# Substitutions in a nanobody designed against RelE

Our target was the bacterial addiction module toxin RelE.

Target sequence: MKVIRFLGDSLKCLRSFPEGARQDSGYQLDKVQRGEQPDDFKPMPSIGKGVEEIRIWDESGTFRIIYTARLADAVFVLHAFQKKTQATSRKDIDLAKFRYSELMKVFK

Starting nanobody, numbered sequentially along the chain: QLQLVESGGGLVQAGGSMRLSCAASRNVNDPNLGWHRQAPGKQRELVAKITRGYTRYADSVKGRFTISRDNTKNTVYLQMNSLKVEDTAVYYCAARFYDSDETYWGQGTQVTVSS

Modelled complex:
Amino acid sequence: MKVIRFLGDSLKCLRSFPEGARQDSGYQLDKVQRGEQPDDFKPMPSIGKGVEEIRIWDESGTFRIIYTARLADAVFVLHAFQKKTQATSRKDIDLAKFRYSELMKVFK
Amino acid sequence: QLQLVESGGGLVQAGGSMRLSCAASRNVNDPNLGWHRQAPGKQRELVAKITRGYTRYADSVKGRFTISRDNTKNTVYLQMNSLKVEDTAVYYCAARFYDSDETYWGQGTQVTVSS
């Protein structure tokens, strides 16, 4: 079972999700730690190779968790946020890209 | 473009069972599906959701209601057992497709539980 690492403030962001979205997020991240794919996800090649976005549908809104599990024996959570518009904001994408680039420096 | 049509509602005595169906107007490949309900004077609340094999239920219905889907029939079901008067509401089917931010709603079906 892979360990999970939360980069930057991603754990704080995940903790700020409503209870239903937190429960769903925990279930999906646990699947990824066991080497399984999330039930609803999207590849994010614009952020980096092996980066994926978990999609959480909750009655309070739509939530996203950007992660990679292709580096070492770990799951790295790059960003967690509520989607406020139909498109993921540039700020959220740029933050995930930045954290991915910093992470890749460690795994050169 | 996508239409969701609920059926199976009606009048049922407390303790009884009822099965709701929601038919999609076109082939739905791997969407997030759910049932919501709205009692008079109350806000719409989640009853059950299903994402492939993952299900989640409202605490008030856990153990009594079961959500399921049949992708070959483009249909999602809600089996409701041990019905209570408090379950009286309009039940709405909802769908959210992969890569879509839009939730599609059915028009609803009335479920009335009498004592």

Every structure and outcome here reflects a computer model's view of the interface, not a laboratory measurement.

## Round 1: D99G

We began with D99G in the binder's CDR3. The starting design had no reliable pose, so we could not tell what D99 touched. For binding to the target, the substitution was predicted to be beneficial, and this variant became the current lead.

G99 just grazed target D40 and R55. Removing a negative charge near D40 may have eased repulsion, or glycine may have let the loop settle.

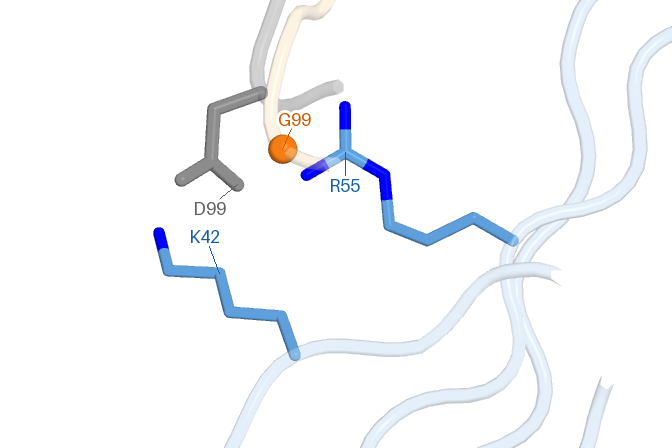
D99G near target K42 and R55, with the old side chain in gray, the new residue in orange and target residues in blue. Each close-up shows one of several predicted models, with close polar atoms joined by dashes; the text counts only contacts that most of the models share.

## Round 2: R52G

Next came R52G in CDR2, where the arginine rested against target D39. With it in place, the modelled binder appeared to match the current lead, so R52 stayed.

G52 only brushed D39. Binder H36 lost its contact with target W57, and binder T51 its hydrogen bond to D39, at no apparent net cost.

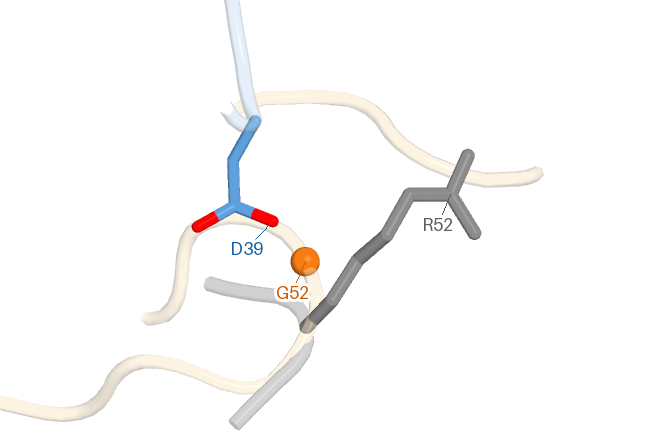
R52G beside target D39.

## Round 3: Y98F

Y98F removed the hydroxyl from a CDR3 tyrosine lying against target D40 and F41. In the prediction it neither helped nor hurt binding, and was not kept.

F98 lay against target D39 and D40, suggesting that the ring could serve without its hydroxyl.

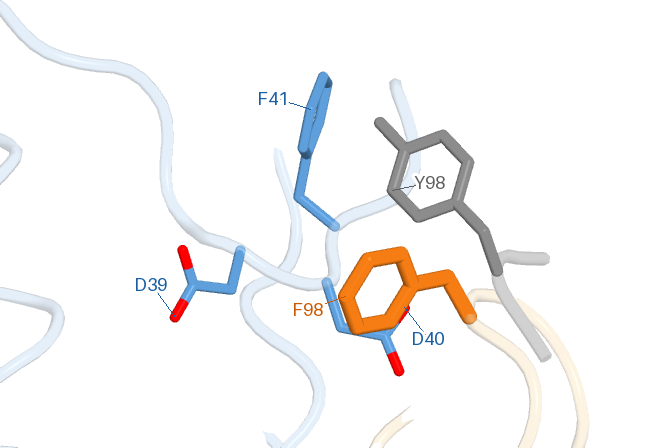
Y98F with target D39, D40 and F41.

## Round 4: Y54S

Y54S replaced a CDR2 tyrosine that hydrogen-bonded to target D24 and pressed against both D24 and Y27. If it were introduced, the model said, binding would weaken greatly. Y54 stayed.

No dependable pose emerged. Serine also has a hydroxyl, but presumably lacked the reach and packing surface that the ring supplied.

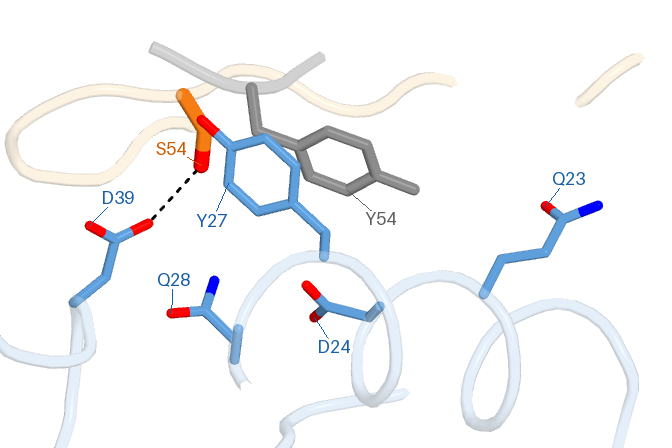
Y54S with target Q23, D24, Y27, Q28 and D39.

## Round 5: Y98D

Y98D put an acid in place of the binder's ring beside target D40 and F41. The computed verdict: likely a poorer binder than the current lead, which stood.

The variant could not be placed with confidence. Plausibly, it both lost packing and brought a negative charge toward target D39 and D40.

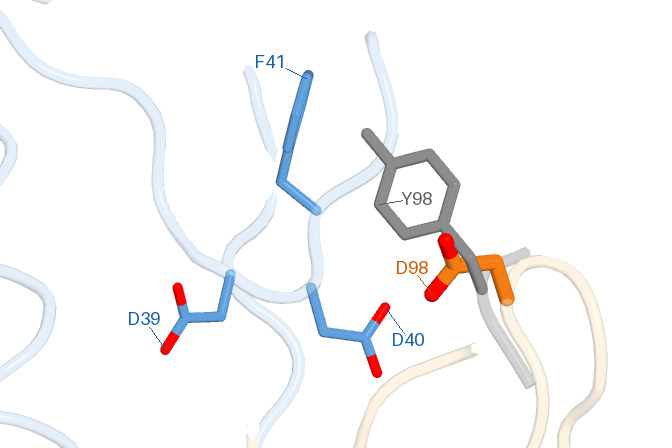
Y98D with target D39, D40 and F41.

## Round 6: D101G

Further along CDR3, D101G removed an aspartate that formed salt bridges with target R55, R64 and K83. The variant's predicted affinity decreased, and D101 was retained.

The pose became uncertain, probably because that positively charged cluster had lost its partner.

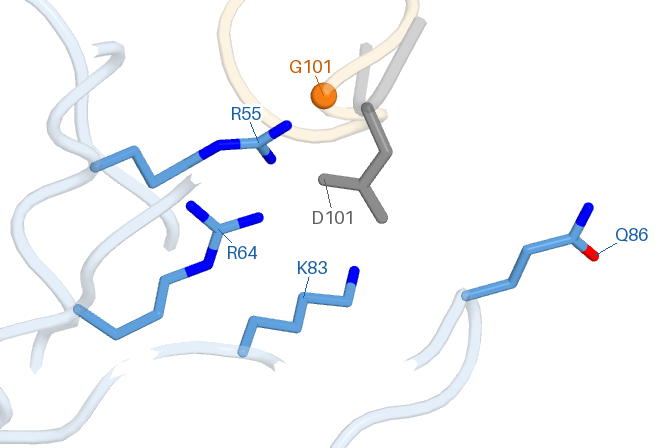
D101G laid onto the earlier design's pose, with target R55, R64, K83 and Q86.

## Round 7: D101Y

D101Y exchanged that same partner of target R55, R64 and K83 for tyrosine. For binding, this was predicted to be detrimental, and the current lead was unchanged.

Again there was no trustworthy pose. An aromatic ring can sit favorably against positive charges, but with both glycine and tyrosine falling short, the negative charge seemed to be what mattered.

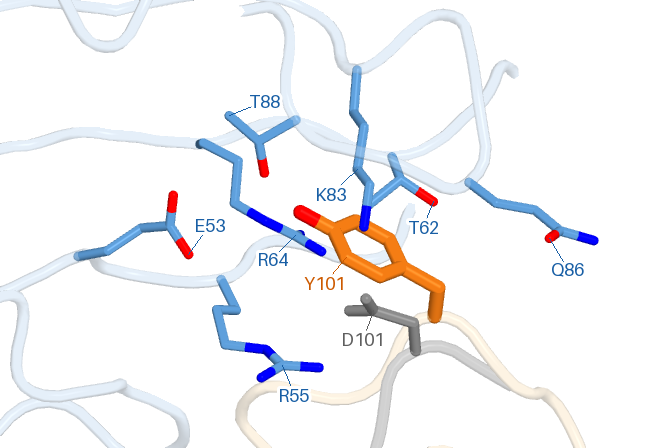
D101Y laid onto the earlier design's pose, with target residues including R55, R64 and K83.

## Round 8: P31A

P31A took us to CDR1, where the proline made no consistent contact with the target. With it in place, the modelled binder appeared to outbind the current lead by a wide margin, so P31A/D99G went forward.

A31 had no consistent contact either. Elsewhere, though, binder R56 now lay against target Q23, and binder R96 hydrogen-bonded to target T62. Proline restricts the backbone, so replacing it may have let the binding loops sit better.

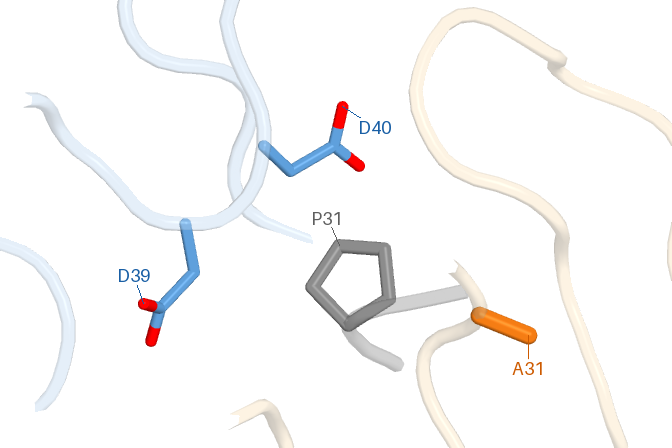
P31A with target D39 and D40.

## Round 9: R52G

R52G returned on this new background, with the binder's arginine still against target D39. This time it was predicted to help binding, and P31A/R52G/D99G became the current lead.

As before, G52 only brushed D39, and binder T51 lost its hydrogen bond to it. But binder Y54 gained a hydrogen bond to the backbone of target D24. Perhaps glycine let CDR2 shift in a way that paid off only once A31 was present.

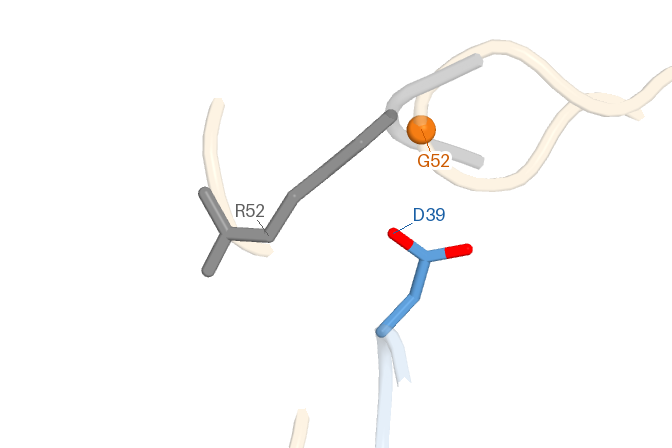
R52G beside target D39.

## Round 10: Y98F

Y98F also came back, with the binder's tyrosine now against target D39 and D40. If it were introduced, binding was expected to stay about the same, so Y98 remained.

F98 kept the same partners. Once more, the hydroxyl looked dispensable.

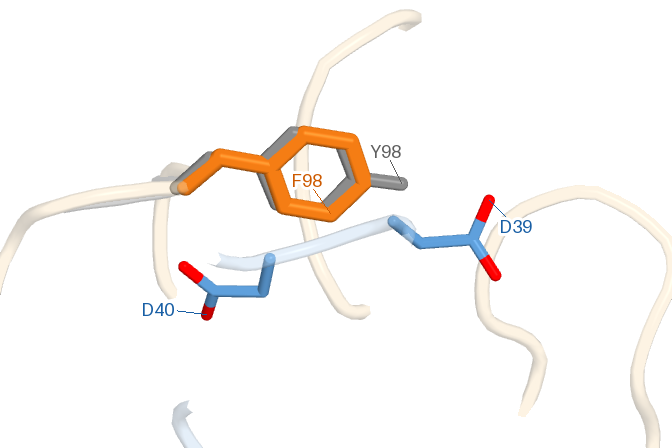
Y98F with target D39 and D40.

## Round 11: Y54I

Y54I replaced the binder tyrosine that lay against target D24 and Y27 and now hydrogen-bonded to both the side chain and backbone of D24. The prediction: likely a far poorer binder than the current lead. It was set aside.

I54 kept Y27 but lost D24. Binder R56 gained a hydrogen bond to target Q23 while losing its salt bridge to target D58. Binder T51 no longer rested on target D39, and binder R96 lost its hydrogen bond to target T62. Hydrophobic bulk alone apparently could not hold this arrangement together.

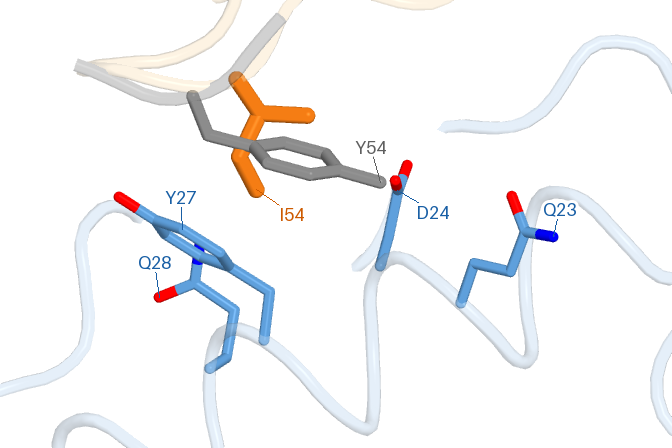
Y54I with target Q23, D24, Y27 and Q28.

## Round 12: A95I

A95I enlarged a CDR3 alanine that only skimmed target W57. The variant's computed affinity was maintained, and A95 stayed.

I95 also only skimmed W57, so the extra bulk seemed to find nothing useful to do.

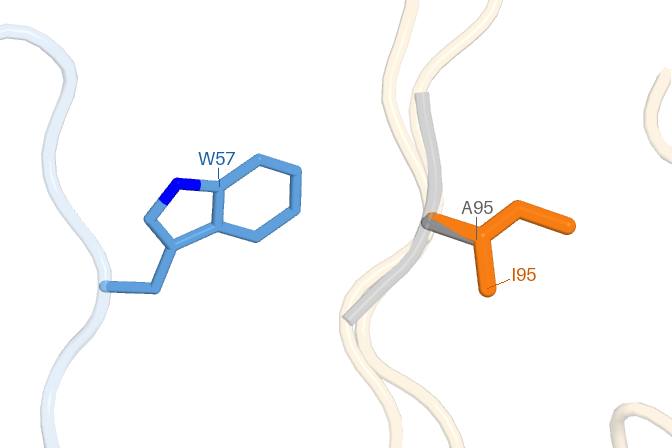
A95I beside target W57.

## Round 13: G99P

G99P replaced the binder glycine whose backbone by now hydrogen-bonded to target D40 and R55. For binding, it was predicted to be strongly detrimental, and G99 was kept.

The model found no convincing pose. Proline has no amide hydrogen and allows few backbone angles, and either feature could have disrupted those bonds.

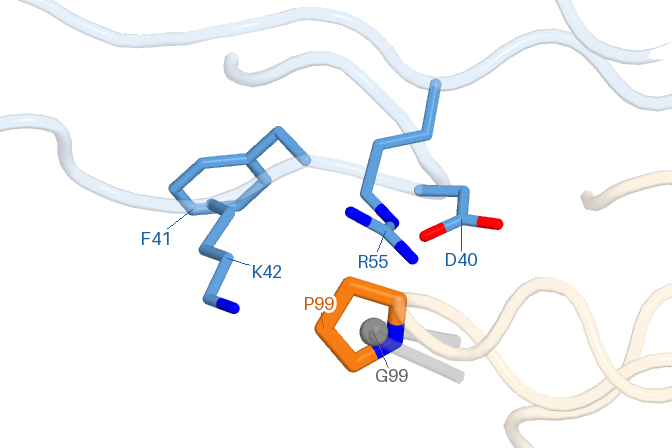
G99P laid onto the earlier design's pose, with target D40, F41, K42 and R55.

## Round 14: Y54G

Y54G removed the whole binder side chain that engaged target D24 and Y27. With it in place, the binder appeared to fall far below the current lead in predicted binding, and it was dropped.

No reliable pose remained. Taken with serine and isoleucine, this suggested that the site needed both a ring and a hydroxyl held out toward D24.

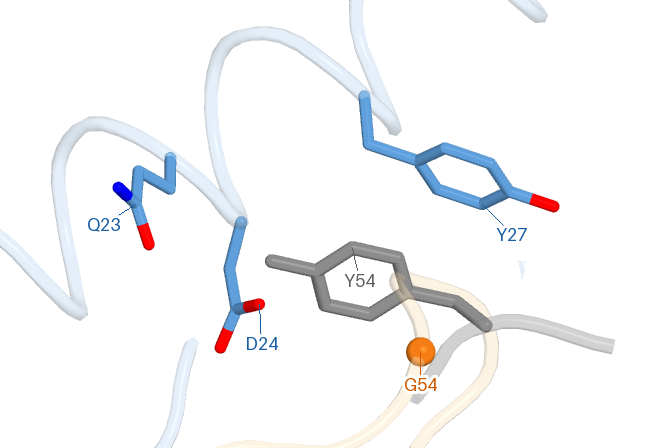
Y54G with target Q23, D24 and Y27.

## Round 15: Y98D

Y98D was tried again, now replacing a binder ring that lay against target D39 and D40. In the prediction it hurt binding badly, so the current lead stood.

The pose was again unresolved. As in round 5, lost packing and repulsion between acids were the likely causes.

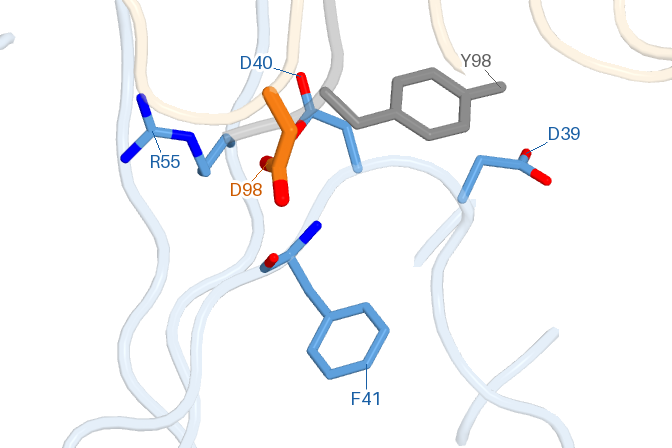
Y98D laid onto the earlier design's pose, with target D39, D40, F41 and R55.

## Round 16: Y98N

Y98N put a neutral amide in place of the same ring beside target D39 and D40. If it were introduced, binding was expected to weaken sharply. It was not kept.

N98 touched D40 and hydrogen-bonded to the backbone of D39, while binder Y54 lost its bond to the backbone of target D24. So charge was probably not the whole story here: even a new hydrogen bond did not seem to make up for the ring.

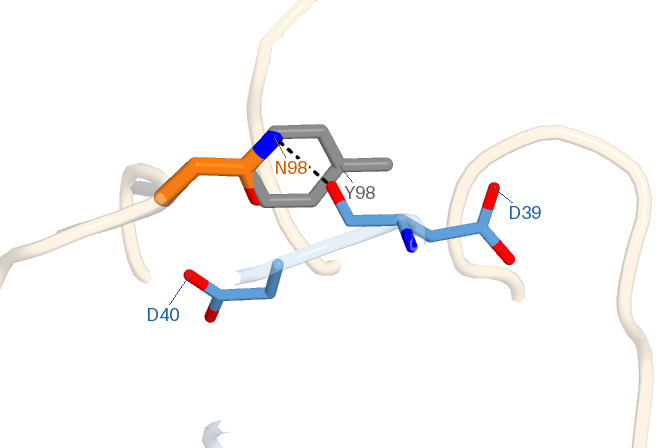
Y98N with target D39 and D40.

## Round 17: Y98R

Y98R offered a positive charge where the binder's tyrosine met the acidic target residues D39 and D40. The modelled result: likely a much poorer binder than the current lead, which kept Y98.

R98 touched D40 but formed no salt bridge. Binder R56 gained one with target E59 and left target Q23. Binder L46 lost its backbone hydrogen bond to E59, and binder Y54 its bond to the backbone of target D24. A flat aromatic surface apparently suited this spot better than a complementary charge.

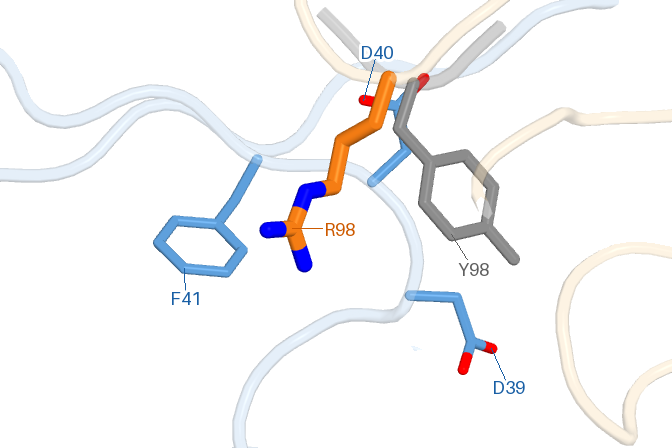
Y98R with target D39, D40 and F41.

## What this target wants from a binder

The best design overall was P31A/R52G/D99G, predicted to bind far better than the start, with a confidently modelled interface.

Final sequence: QLQLVESGGGLVQAGGSMRLSCAASRNVNDANLGWHRQAPGKQRELVAKITGGYTRYADSVKGRFTISRDNTKNTVYLQMNSLKVEDTAVYYCAARFYGSDETYWGQGTQVTVSS

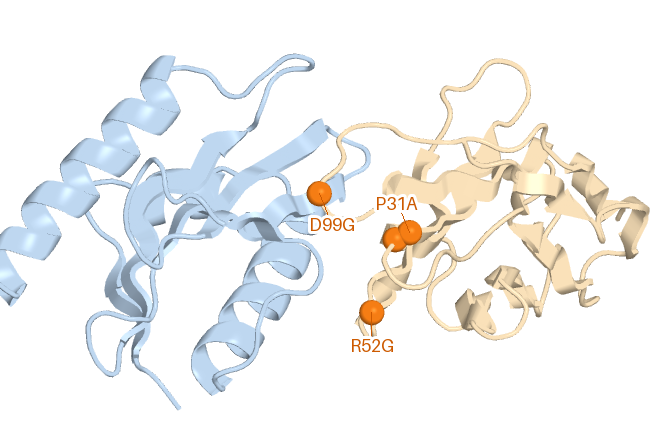
The whole final complex, with the target in pale blue, the binder in pale orange and the side chains that differ from the start as orange spheres.

So what did the predictions favor? On the binder, they favored an acid at 101 facing target R55, R64 and K83, and tyrosine at 54 against target D24 and Y27. They favored an aromatic ring at 98, tyrosine or phenylalanine, over target D39 and D40, and glycine at 99, its backbone bonded to target D40 and R55. Alanine was preferred to proline at 31, and on that background glycine was preferred to arginine at 52. Position 95 accepted alanine or isoleucine.

Other modelled contacts were never tested by substitution. Binder N32, H36, A94, R96 and T103 surrounded target W57. The basic binder residues K49 and R56 formed salt bridges with target D24, and R56 also paired with target D58.

As for what to avoid in the binder, the predictions argued against proline at 31 or 99, aspartate at 99, losing the charge at 101, and giving up the ring at 54 or 98, even for a charge that looked complementary.